The target is an I78 family peptidase inhibitor from Sphingomonas.

Target sequence: MMKAFPLVALTLLACAPQPPLPGPAGKACSTARLGKLTGKVATVGLANEALKRSGATTSRAIGPGDAVTMDYRADRLNIHLDAKGNVDHFTCG

Starting nanobody, numbered sequentially along the chain shown: QVQLVESGGGLVQVGGSLRLSCVVSGSIPPFYGMGWYRQAPGKRREMVADIFTPDNIDYAGSVKGRFTISRDNAKKTSYLQMNNVKPEDTGVYYCRLFKRGFYWGQGTQVTVSS

Predicted complex (target, then binder):
Amino acid sequence: MMKAFPLVALTLLACAPQPPLPGPAGKACSTARLGKLTGKVATVGLANEALKRSGATTSRAIGPGDAVTMDYRADRLNIHLDAKGNVDHFTCG
Amino acid sequence: QVQLVESGGGLVQVGGSLRLSCVVSGSIPPFYGMGWYRQAPGKRREMVADIFTPDNIDYAGSVKGRFTISRDNAKKTSYLQMNNVKPEDTGVYYCRLFKRGFYWGQGTQVTVSS
């Protein structure tokens, strides 16, 4: 007669109460989903859509020649614009 | 066509408070962002605060907790409340409108004295 072996549960450490993800959960900034917005006319509506797609908590618009602040914010989306007001590119920080 | 006029600058003592205003004149766009930037002598202009909506506001780390940006859309006005000012807050403060590009005001001087 074979004894049924109980399934050993994986360590509770992987499934146990984890601290929130590094930075805000679902609020870490990523540019991976922003490619379709590059080249478009930058508006408040675009800024808000880019914010949502990036997972960031705040955004700012950076013009040609603007100095970026010296503070790094992992949850901030930077919307870099060209001189015509179109989106040139995005960065996180 | 669109003009931005800052006011409220002046001399303020360290630890004091000052409120800057920026009035937008001309045609009202359906949507625009507003911001405050500052430039100290010999330095590049830096962001202080940007507001797109009440739920999308950003501050420079050096002013967070001390400065508050707000807007009154009916008055076409942005405000920067500056509390607990420090000597490094000295500079010319520019209002910026974000709509299909950038529009800048002429600037208002803020001088923090000890």

Every structure and binding outcome described here is computed, not measured in an experiment.

Relative to the running best, here the starting nanobody, would Y32V plus D58E be expected to raise or lower binding to the target? Y32, in CDR1, only grazes the target's V44. D58, in CDR2, hydrogen-bonds to and packs against the target's T58, and forms salt bridges with its R73 and R76.

Prediction: Lower it, most likely. The model cannot settle on a reliable pose for this mutant, so its new contacts are unknown. Glutamate keeps the negative charge but is longer than aspartate, and that extra length may fit poorly. The two edits are not separated, and neither is kept.

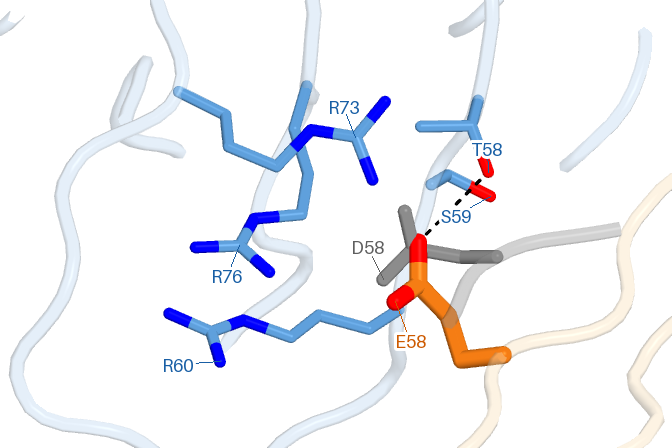
Close-up of D58E, with the old side chain in gray, the new one in orange and the target's T58, S59, R60, R73 and R76 in blue. These views use one predicted model apiece and draw its polar contacts as dashes; the discussion ignores those that don't recur across predictions.

Characterise the effect of F31I plus F98Q on binding to the target. In the running best, F31 in CDR1 has only a slight contact with the target's V44, while F98 in CDR3 packs against the target's A42, T43, A61 and L81.

Prediction: Unfavourable: binding is expected to suffer, and both edits are dropped. No trustworthy pose emerges. A likely reason is that glutamine puts a polar group where phenylalanine had been covering mostly nonpolar residues, though F31I changes at the same time.

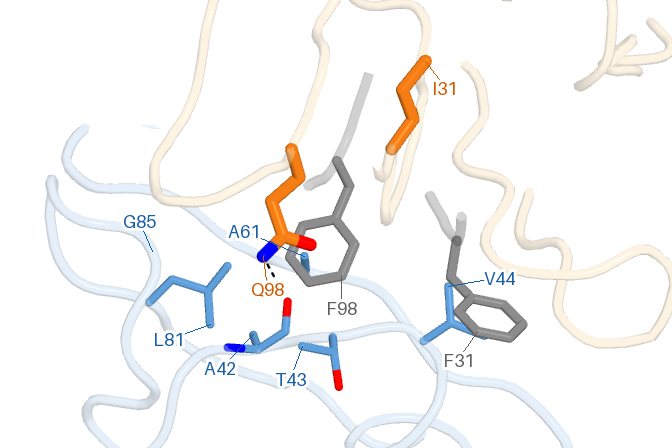
Close-up of F98Q and F31I, with the target's A42, T43, V44, A61, L81 and G85.

Is there any binding benefit from R96W, R100L and F102L, three edits in CDR3? In the running best, R96 hydrogen-bonds to the backbone of the target's A61 and forms a salt bridge with its D66. R100 packs on the target's V41 and shares a backbone-to-backbone hydrogen bond with A42. F102 packs on the target's A61, I62, G63 and L81.

Prediction: None. It's a liability, and the running best stands. The mutant's pose is too uncertain to read contacts from. Tryptophan cannot replace arginine's positive charge opposite D66, which probably contributes, but the three edits cannot be told apart.

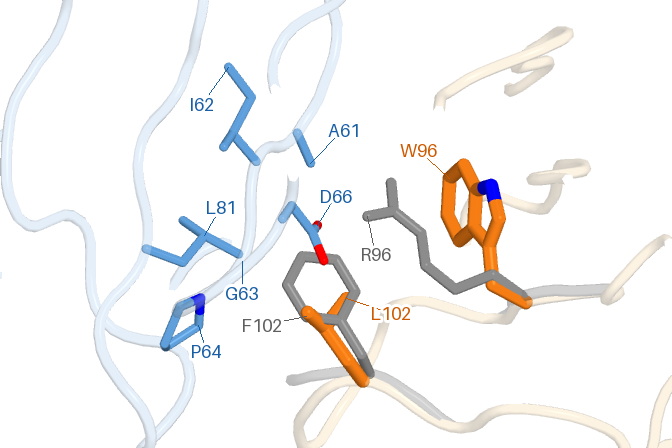
Close-up of F102L and R96W laid onto the earlier design's pose, with the target's A61, I62, G63, P64, D66 and L81.

Relative to the running best, would F31H, F52R and G101S be expected to raise or lower binding? F31 just reaches the target's V44. F52, in CDR2, packs on the target's V44, A47 and R60. G101, in CDR3, lightly touches the target's G85.

Prediction: Lower it, most likely. The modelled complex is not dependable, so no new contacts can be claimed. Arginine at position 52 would bring positive charge towards the target's own R60, a plausible source of repulsion. None of the three edits is adopted.

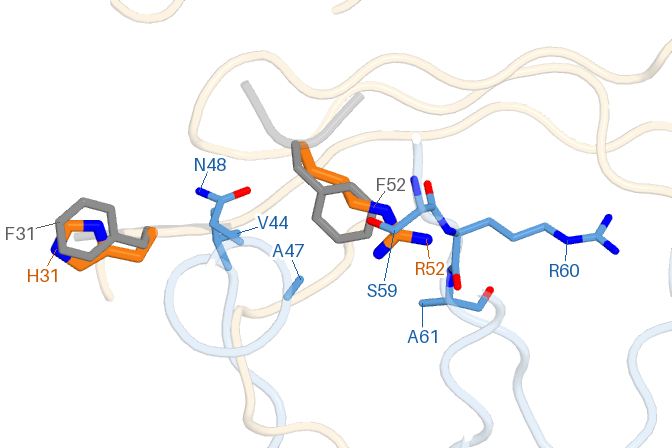
Close-up of F52R and F31H laid onto the earlier design's pose, with the target's V44, A47, N48, S59, R60 and A61.

Characterise the effect of D58Q plus F98V on binding to the target. In the running best, D58 bonds to the target's T58 and pairs with the charges of R73 and R76, while F98 packs on A42, T43, A61 and L81 of the target.

Prediction: Unfavourable: binding is likely to suffer, so the running best is unchanged. The model gives no firm placement. Glutamine is neutral, so the salt bridges to the two target arginines cannot form; valine is also smaller than phenylalanine, and the shares of blame are unknown.

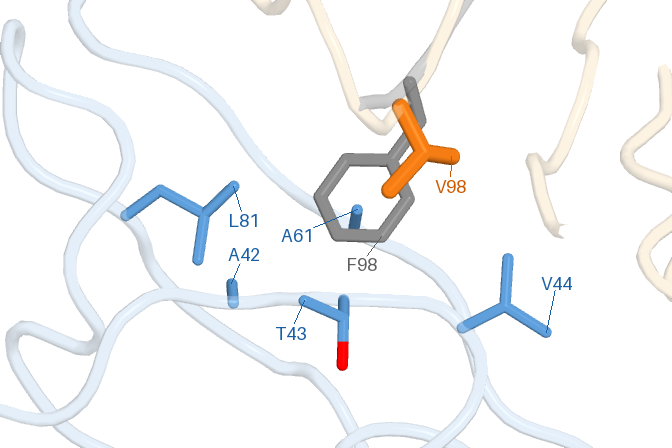
Close-up of F98V laid onto the earlier design's pose, with the target's A42, T43, V44, A61 and L81.

Any binding benefit from F52Y, T53I and D58W, all in CDR2? In the running best, F52 packs on the target's V44, A47 and R60, T53 lightly contacts V44 and N48, and D58 holds T58, R73 and R76.

Prediction: None. It's a liability, and all three edits are set aside. The predicted pose is not secure. The clearest chemical loss is D58's negative charge, which tryptophan cannot supply to the target's arginines, but the other edits may matter too.

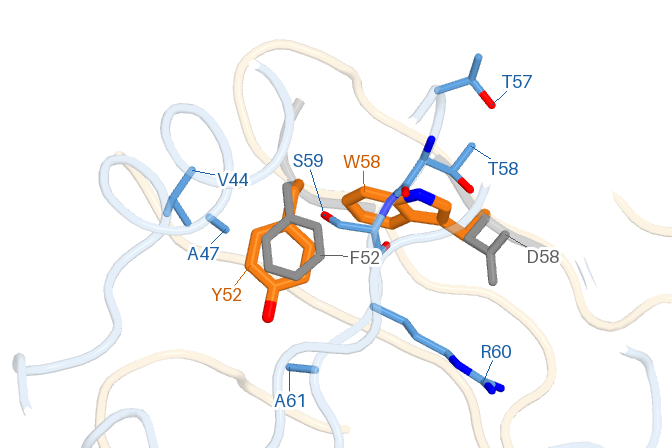
Close-up of D58W and F52Y laid onto the earlier design's pose, with the target's V44, A47, T57, T58, S59, R60 and A61.

Relative to the running best, would D58M plus R100Q be expected to raise or lower binding? D58 makes its hydrogen bond to the target's T58 and salt bridges to R73 and R76. R100 packs on the target's V41 and bonds, backbone to backbone, with A42.

Prediction: Lower it, most likely. Where the mutant sits remains unresolved. Methionine is uncharged and nonpolar, a likely poor partner for two target arginines, although R100Q could also contribute. The earlier sequence is retained.

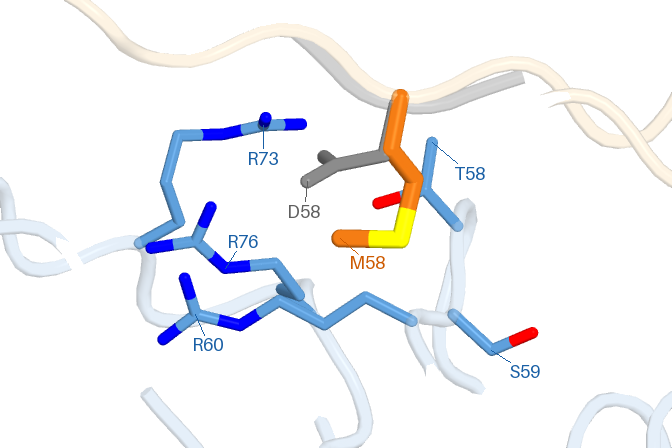
Close-up of D58M laid onto the earlier design's pose, with the target's T58, S59, R60, R73 and R76.

Characterise the effect of F52P, R100H and G101S on binding to the target. In the running best, F52 packs on the target's V44, A47 and R60; R100 packs on V41 and shares a backbone hydrogen bond with A42; G101 makes slight contact with G85.

Prediction: Unfavourable: binding is expected to suffer, and nothing is carried forward. The new interface cannot be modelled with confidence. Proline lacks phenylalanine's broad aromatic ring, a likely loss at position 52, but this mutant cannot isolate it.

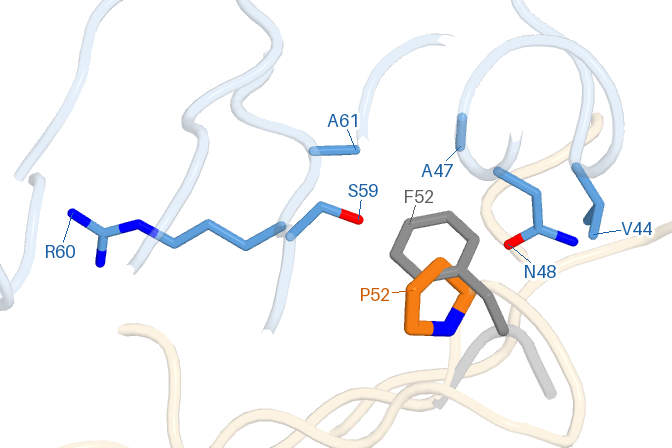
Close-up of F52P laid onto the earlier design's pose, with the target's V44, A47, N48, S59, R60 and A61.

Any binding benefit from Y32V plus G33V, neighbouring edits in CDR1? In the running best, both Y32 and G33 only brush against the target's V44.

Prediction: Yes, a large predicted benefit, and both edits join the running best. V32 now packs on the target's A42 and T43, while V33 lightly touches A61. Elsewhere, D50 packs on the target's R60 and hydrogen-bonds to the backbone of A61, and F52 gains S59. Some contacts go: F52 with V44, N56 with N48, and F98 with T43. The compact nonpolar valines probably suit this patch, but the pair is not separated.

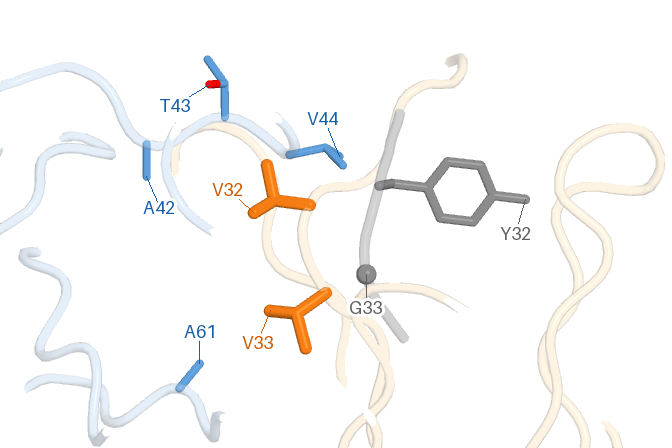
Close-up of Y32V and G33V, with the target's A42, T43, V44 and A61.

Relative to the running best, would T53V, D58Q and R96M be expected to raise or lower binding? T53 lightly contacts the target's V44 and N48. D58 still engages T58, R73 and R76, and R96 still bonds to the backbone of A61 and pairs with D66.

Prediction: Lower it, most likely, and by a wide margin. No dependable pose is found. The edits remove a negative charge facing target arginines and a positive charge facing D66, which likely explains much of the loss. The running best keeps its residues.

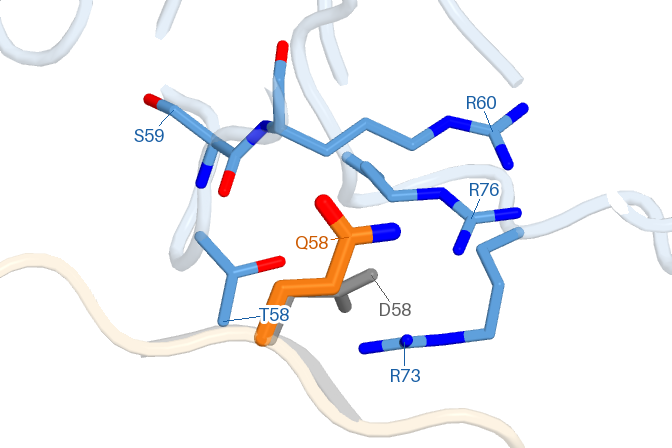
Close-up of D58Q laid onto the earlier design's pose, with the target's T58, S59, R60, R73 and R76.

Characterise the effect of F98H, R100S and G101A on binding to the target. In the running best, F98 packs on the target's A42, L81 and G85. R100 lightly touches A83, K84 and G85, and G101 does the same with A83 and G85.

Prediction: Unfavourable: binding is expected to suffer badly, and the edits are rejected. The modelled placement is unreliable. Histidine is more polar than phenylalanine, perhaps a poor match for A42 and L81, though the edits are not tested apart.

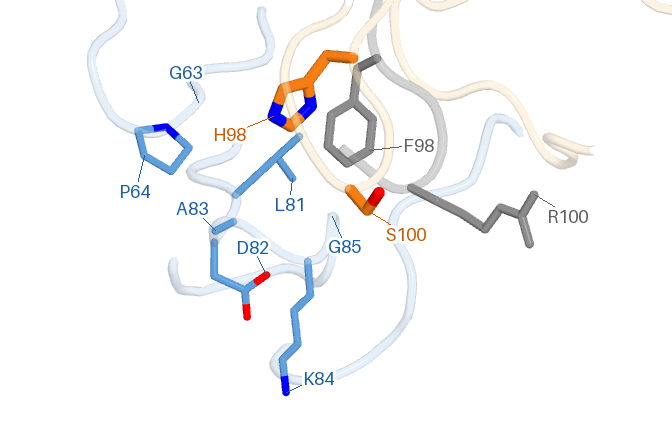
Close-up of F98H and R100S, with the target's G63, P64, L81, D82, A83, K84 and G85.

Any binding benefit from T53S, D55G and R100G? In the running best, T53 grazes the target's V44 and N48, D55 in CDR2 grazes T57, and R100 in CDR3 grazes A83, K84 and G85.

Prediction: Yes, a predicted benefit, and all three edits are carried forward. S53 now hydrogen-bonds to the target's N48, G55 lightly touches L51, and G100 keeps the slight contacts of R100. V33 also packs on the target's A61, M47 packs on R60, and N56 bonds to N48. The added polar contacts at N48 may help, but credit cannot be divided among the edits.

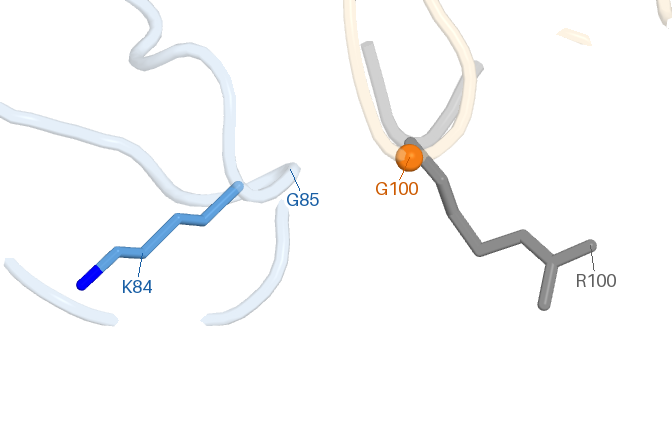
Close-up of R100G, with the target's K84 and G85.

Relative to the running best, would I57P plus Y59K be expected to raise or lower binding? I57, in CDR2, lightly touches the target's T58 and S59. Y59, also in CDR2, uses its backbone to hydrogen-bond to the target's R73.

Prediction: Lower it, most likely, and substantially. The model offers no trustworthy arrangement. Lysine would add positive charge near the target's positive R73, one likely problem, while proline may disturb the backbone. Neither edit is retained.

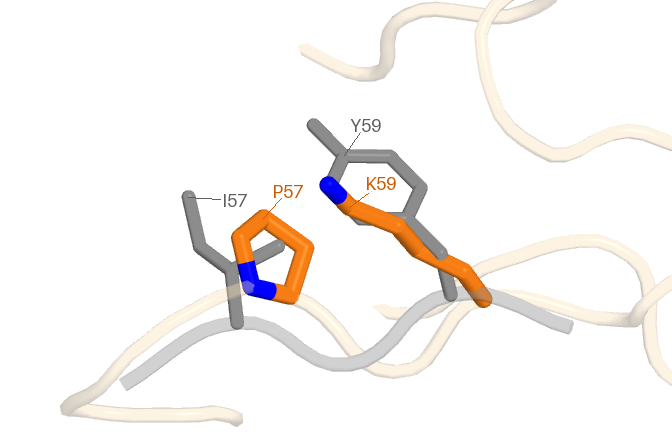
Close-up of I57P and Y59K, with no target residue close enough to be drawn.

Characterise the effect of P29G plus F31I on binding to the target. In the running best, P29 in CDR1 has no lasting contact with the target, and F31 just meets its V44.

Prediction: Favourable: binding is expected to improve, and both edits enter the running best. G29 still makes no lasting contact, and I31 still only grazes V44. The contacts therefore do not explain the gain.

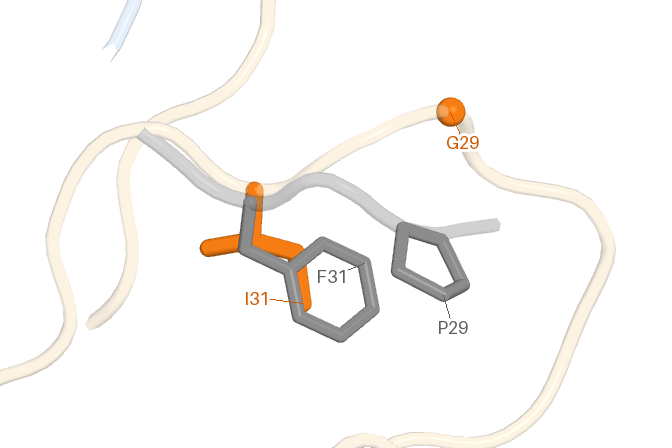
Close-up of F31I and P29G, with no target residue close enough to be drawn.

Any binding benefit from F52L plus G100A? In the running best, F52 packs on the target's A47, S59, R60, A61 and I79, while G100 lightly touches A83, K84 and G85.

Prediction: None. It's a serious predicted liability, and the edits are discarded. L52 only skims A47 and S59, whereas A100 keeps the contacts of G100. V32 exchanges A42 for V44, M47 loses its packing on R60, and S53 loses its bond to N48. Leucine's lack of an aromatic ring probably costs coverage, though G100A is not ruled out.

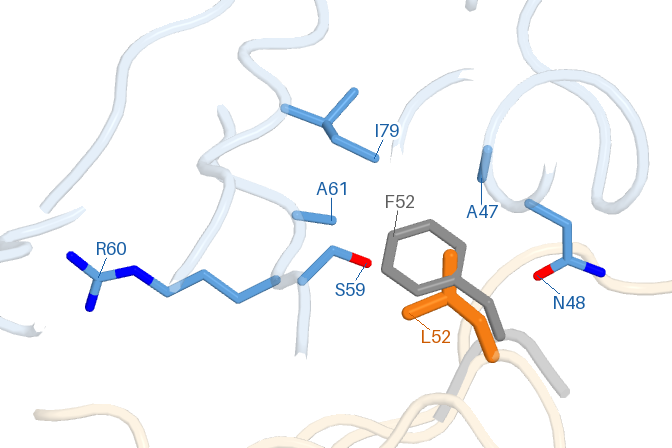
Close-up of F52L, with the target's A47, N48, S59, R60, A61 and I79.

Relative to the running best, would V32L, F98Y and F102S be expected to raise or lower binding? V32 packs on the target's A42 and T43, F98 on A42, L81 and G85, and F102 on I62, G63, P64 and L81.

Prediction: Lower it, most likely, by a large amount. L32 adds V44 to its contacts, but Y98 now packs on G63 and L81, and S102 has no steady contact. Also gone are V33's packing on A61, M47's on R60 and D50's bond to the backbone of A61. Small, polar serine likely leaves a nonpolar area uncovered, but the edits are combined. The running best holds.

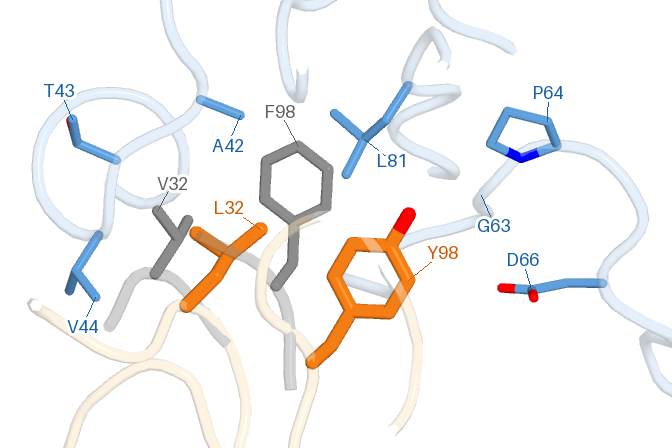
Close-up of F98Y and V32L, with the target's A42, T43, V44, G63, P64, D66 and L81.

Characterise the effect of V32T plus D50Q on binding to the target. In the running best, V32 packs on the target's A42 and T43, and D50 in CDR2 packs on R60 while hydrogen-bonding to the backbone of A61.

Prediction: Unfavourable: binding is expected to suffer greatly, and both edits are declined. T32 keeps its packing and adds a hydrogen bond to the backbone of A42. Q50 keeps the bond to A61 and packs there, but no longer on R60. V33 loses A61, M47 loses R60, and D58 loses its bond to T58. Removing D50's negative charge near R60 is a possible cause, not an isolated one.

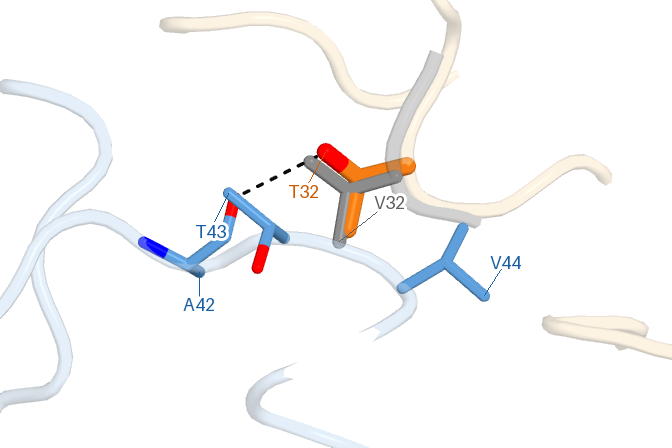
Close-up of V32T, with the target's A42, T43 and V44.

Any binding benefit from D58Y, Y59N and G100T? In the running best, D58 bonds to the target's T58, packs on T58, R60 and R76, and forms salt bridges with R73 and R76. Y59 lightly touches R73, and G100 lightly touches A83, K84 and G85.

Prediction: None. It's a marked liability, so the running best remains. No firm pose is available. Tyrosine lacks aspartate's negative charge, and losing the arginine pairing is a likely cost, with the other two edits still possible contributors.

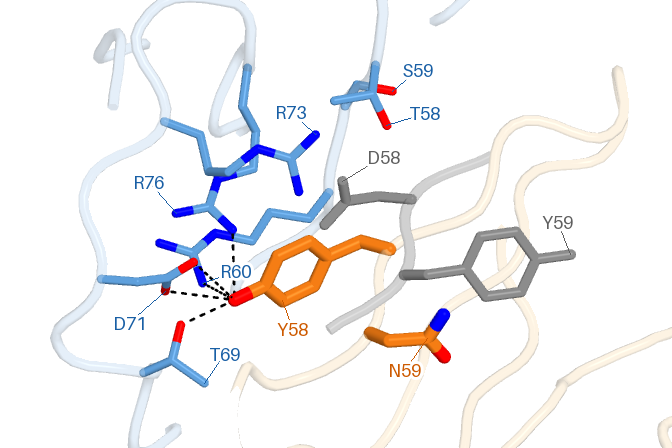
Close-up of D58Y and Y59N, with the target's T58, S59, R60, T69, D71, R73 and R76.

Relative to the running best, would D58T plus G101L be expected to raise or lower binding? D58 bonds to the target's T58, packs on T58, R60 and R76, and pairs with R73 and R76. G101 lightly touches A83 and G85.

Prediction: Lower it, most likely, and strongly. T58 of the binder packs on the target's S59 and R60 but makes no salt bridge, and L101 only skims A83. G100 gains a backbone-to-backbone hydrogen bond with G85, and F102 packs on A61, yet these do not appear to compensate. Neutral threonine cannot replace aspartate's charge, the likeliest reason. Neither edit is kept.

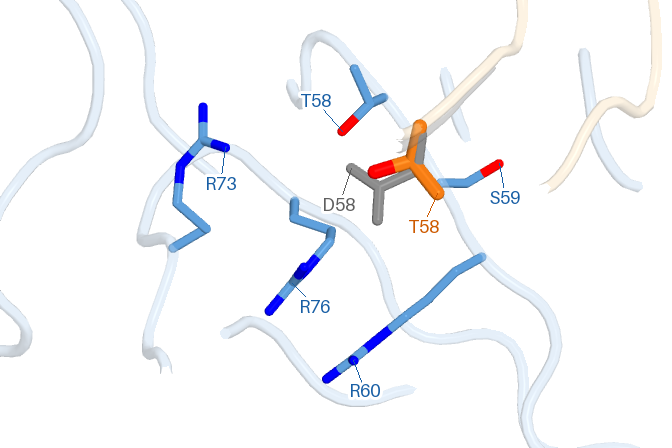
Close-up of D58T, with the target's T58, S59, R60, R73 and R76.

The overall best is the running best that carries P29G, F31I, Y32V, G33V, T53S, D55G and R100G, and it is predicted to bind far better than the start.

Final nanobody: QVQLVESGGGLVQVGGSLRLSCVVSGSIGPIVVMGWYRQAPGKRREMVADIFSPGNIDYAGSVKGRFTISRDNAKKTSYLQMNNVKPEDTGVYYCRLFKGGFYWGQGTQVTVSS

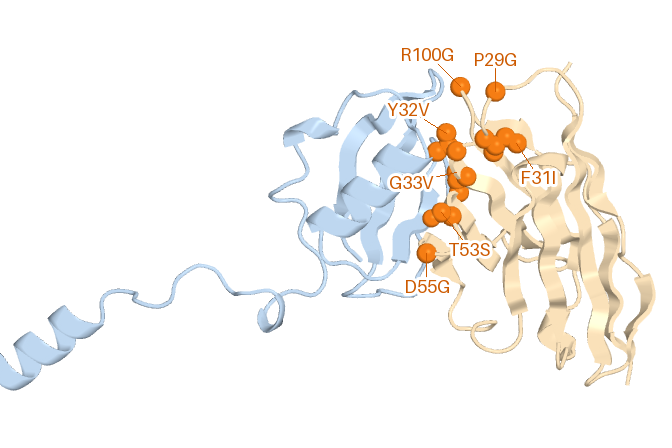
The whole final complex, with the target in pale blue, the binder in pale orange and the side chains that differ from the start as orange spheres.

What does this target want from a binder? The predictions favor a negative charge at position 58, facing the target's R73 and R76. Every replacement of D58 does worse, even glutamate, so aspartate's size may matter too, but each came with another edit. They also favor R96, whose positive charge meets the target's D66.

Large aromatic side chains appear to suit positions 52, 98 and 102. Their replacements all fall in losing mutants, including tyrosine at 52 and 98, so phenylalanine is the safer choice, though no edit there is tested alone. In CDR1, valines at 32 and 33 are favored together; leucine or threonine at 32 appears only in losing combinations. D50, near the target's R60, is best kept.

At position 53, small, polar serine can reach the target's N48, while isoleucine and valine appear only in losing mutants. Glycine is accepted at 100, and G101 is best left alone, with the same doubt about combined edits. Above all, the predictions advise against giving up charges that face opposite charges, adding positive charge near the target's arginines, or trimming the aromatic residues that cover its nonpolar surface.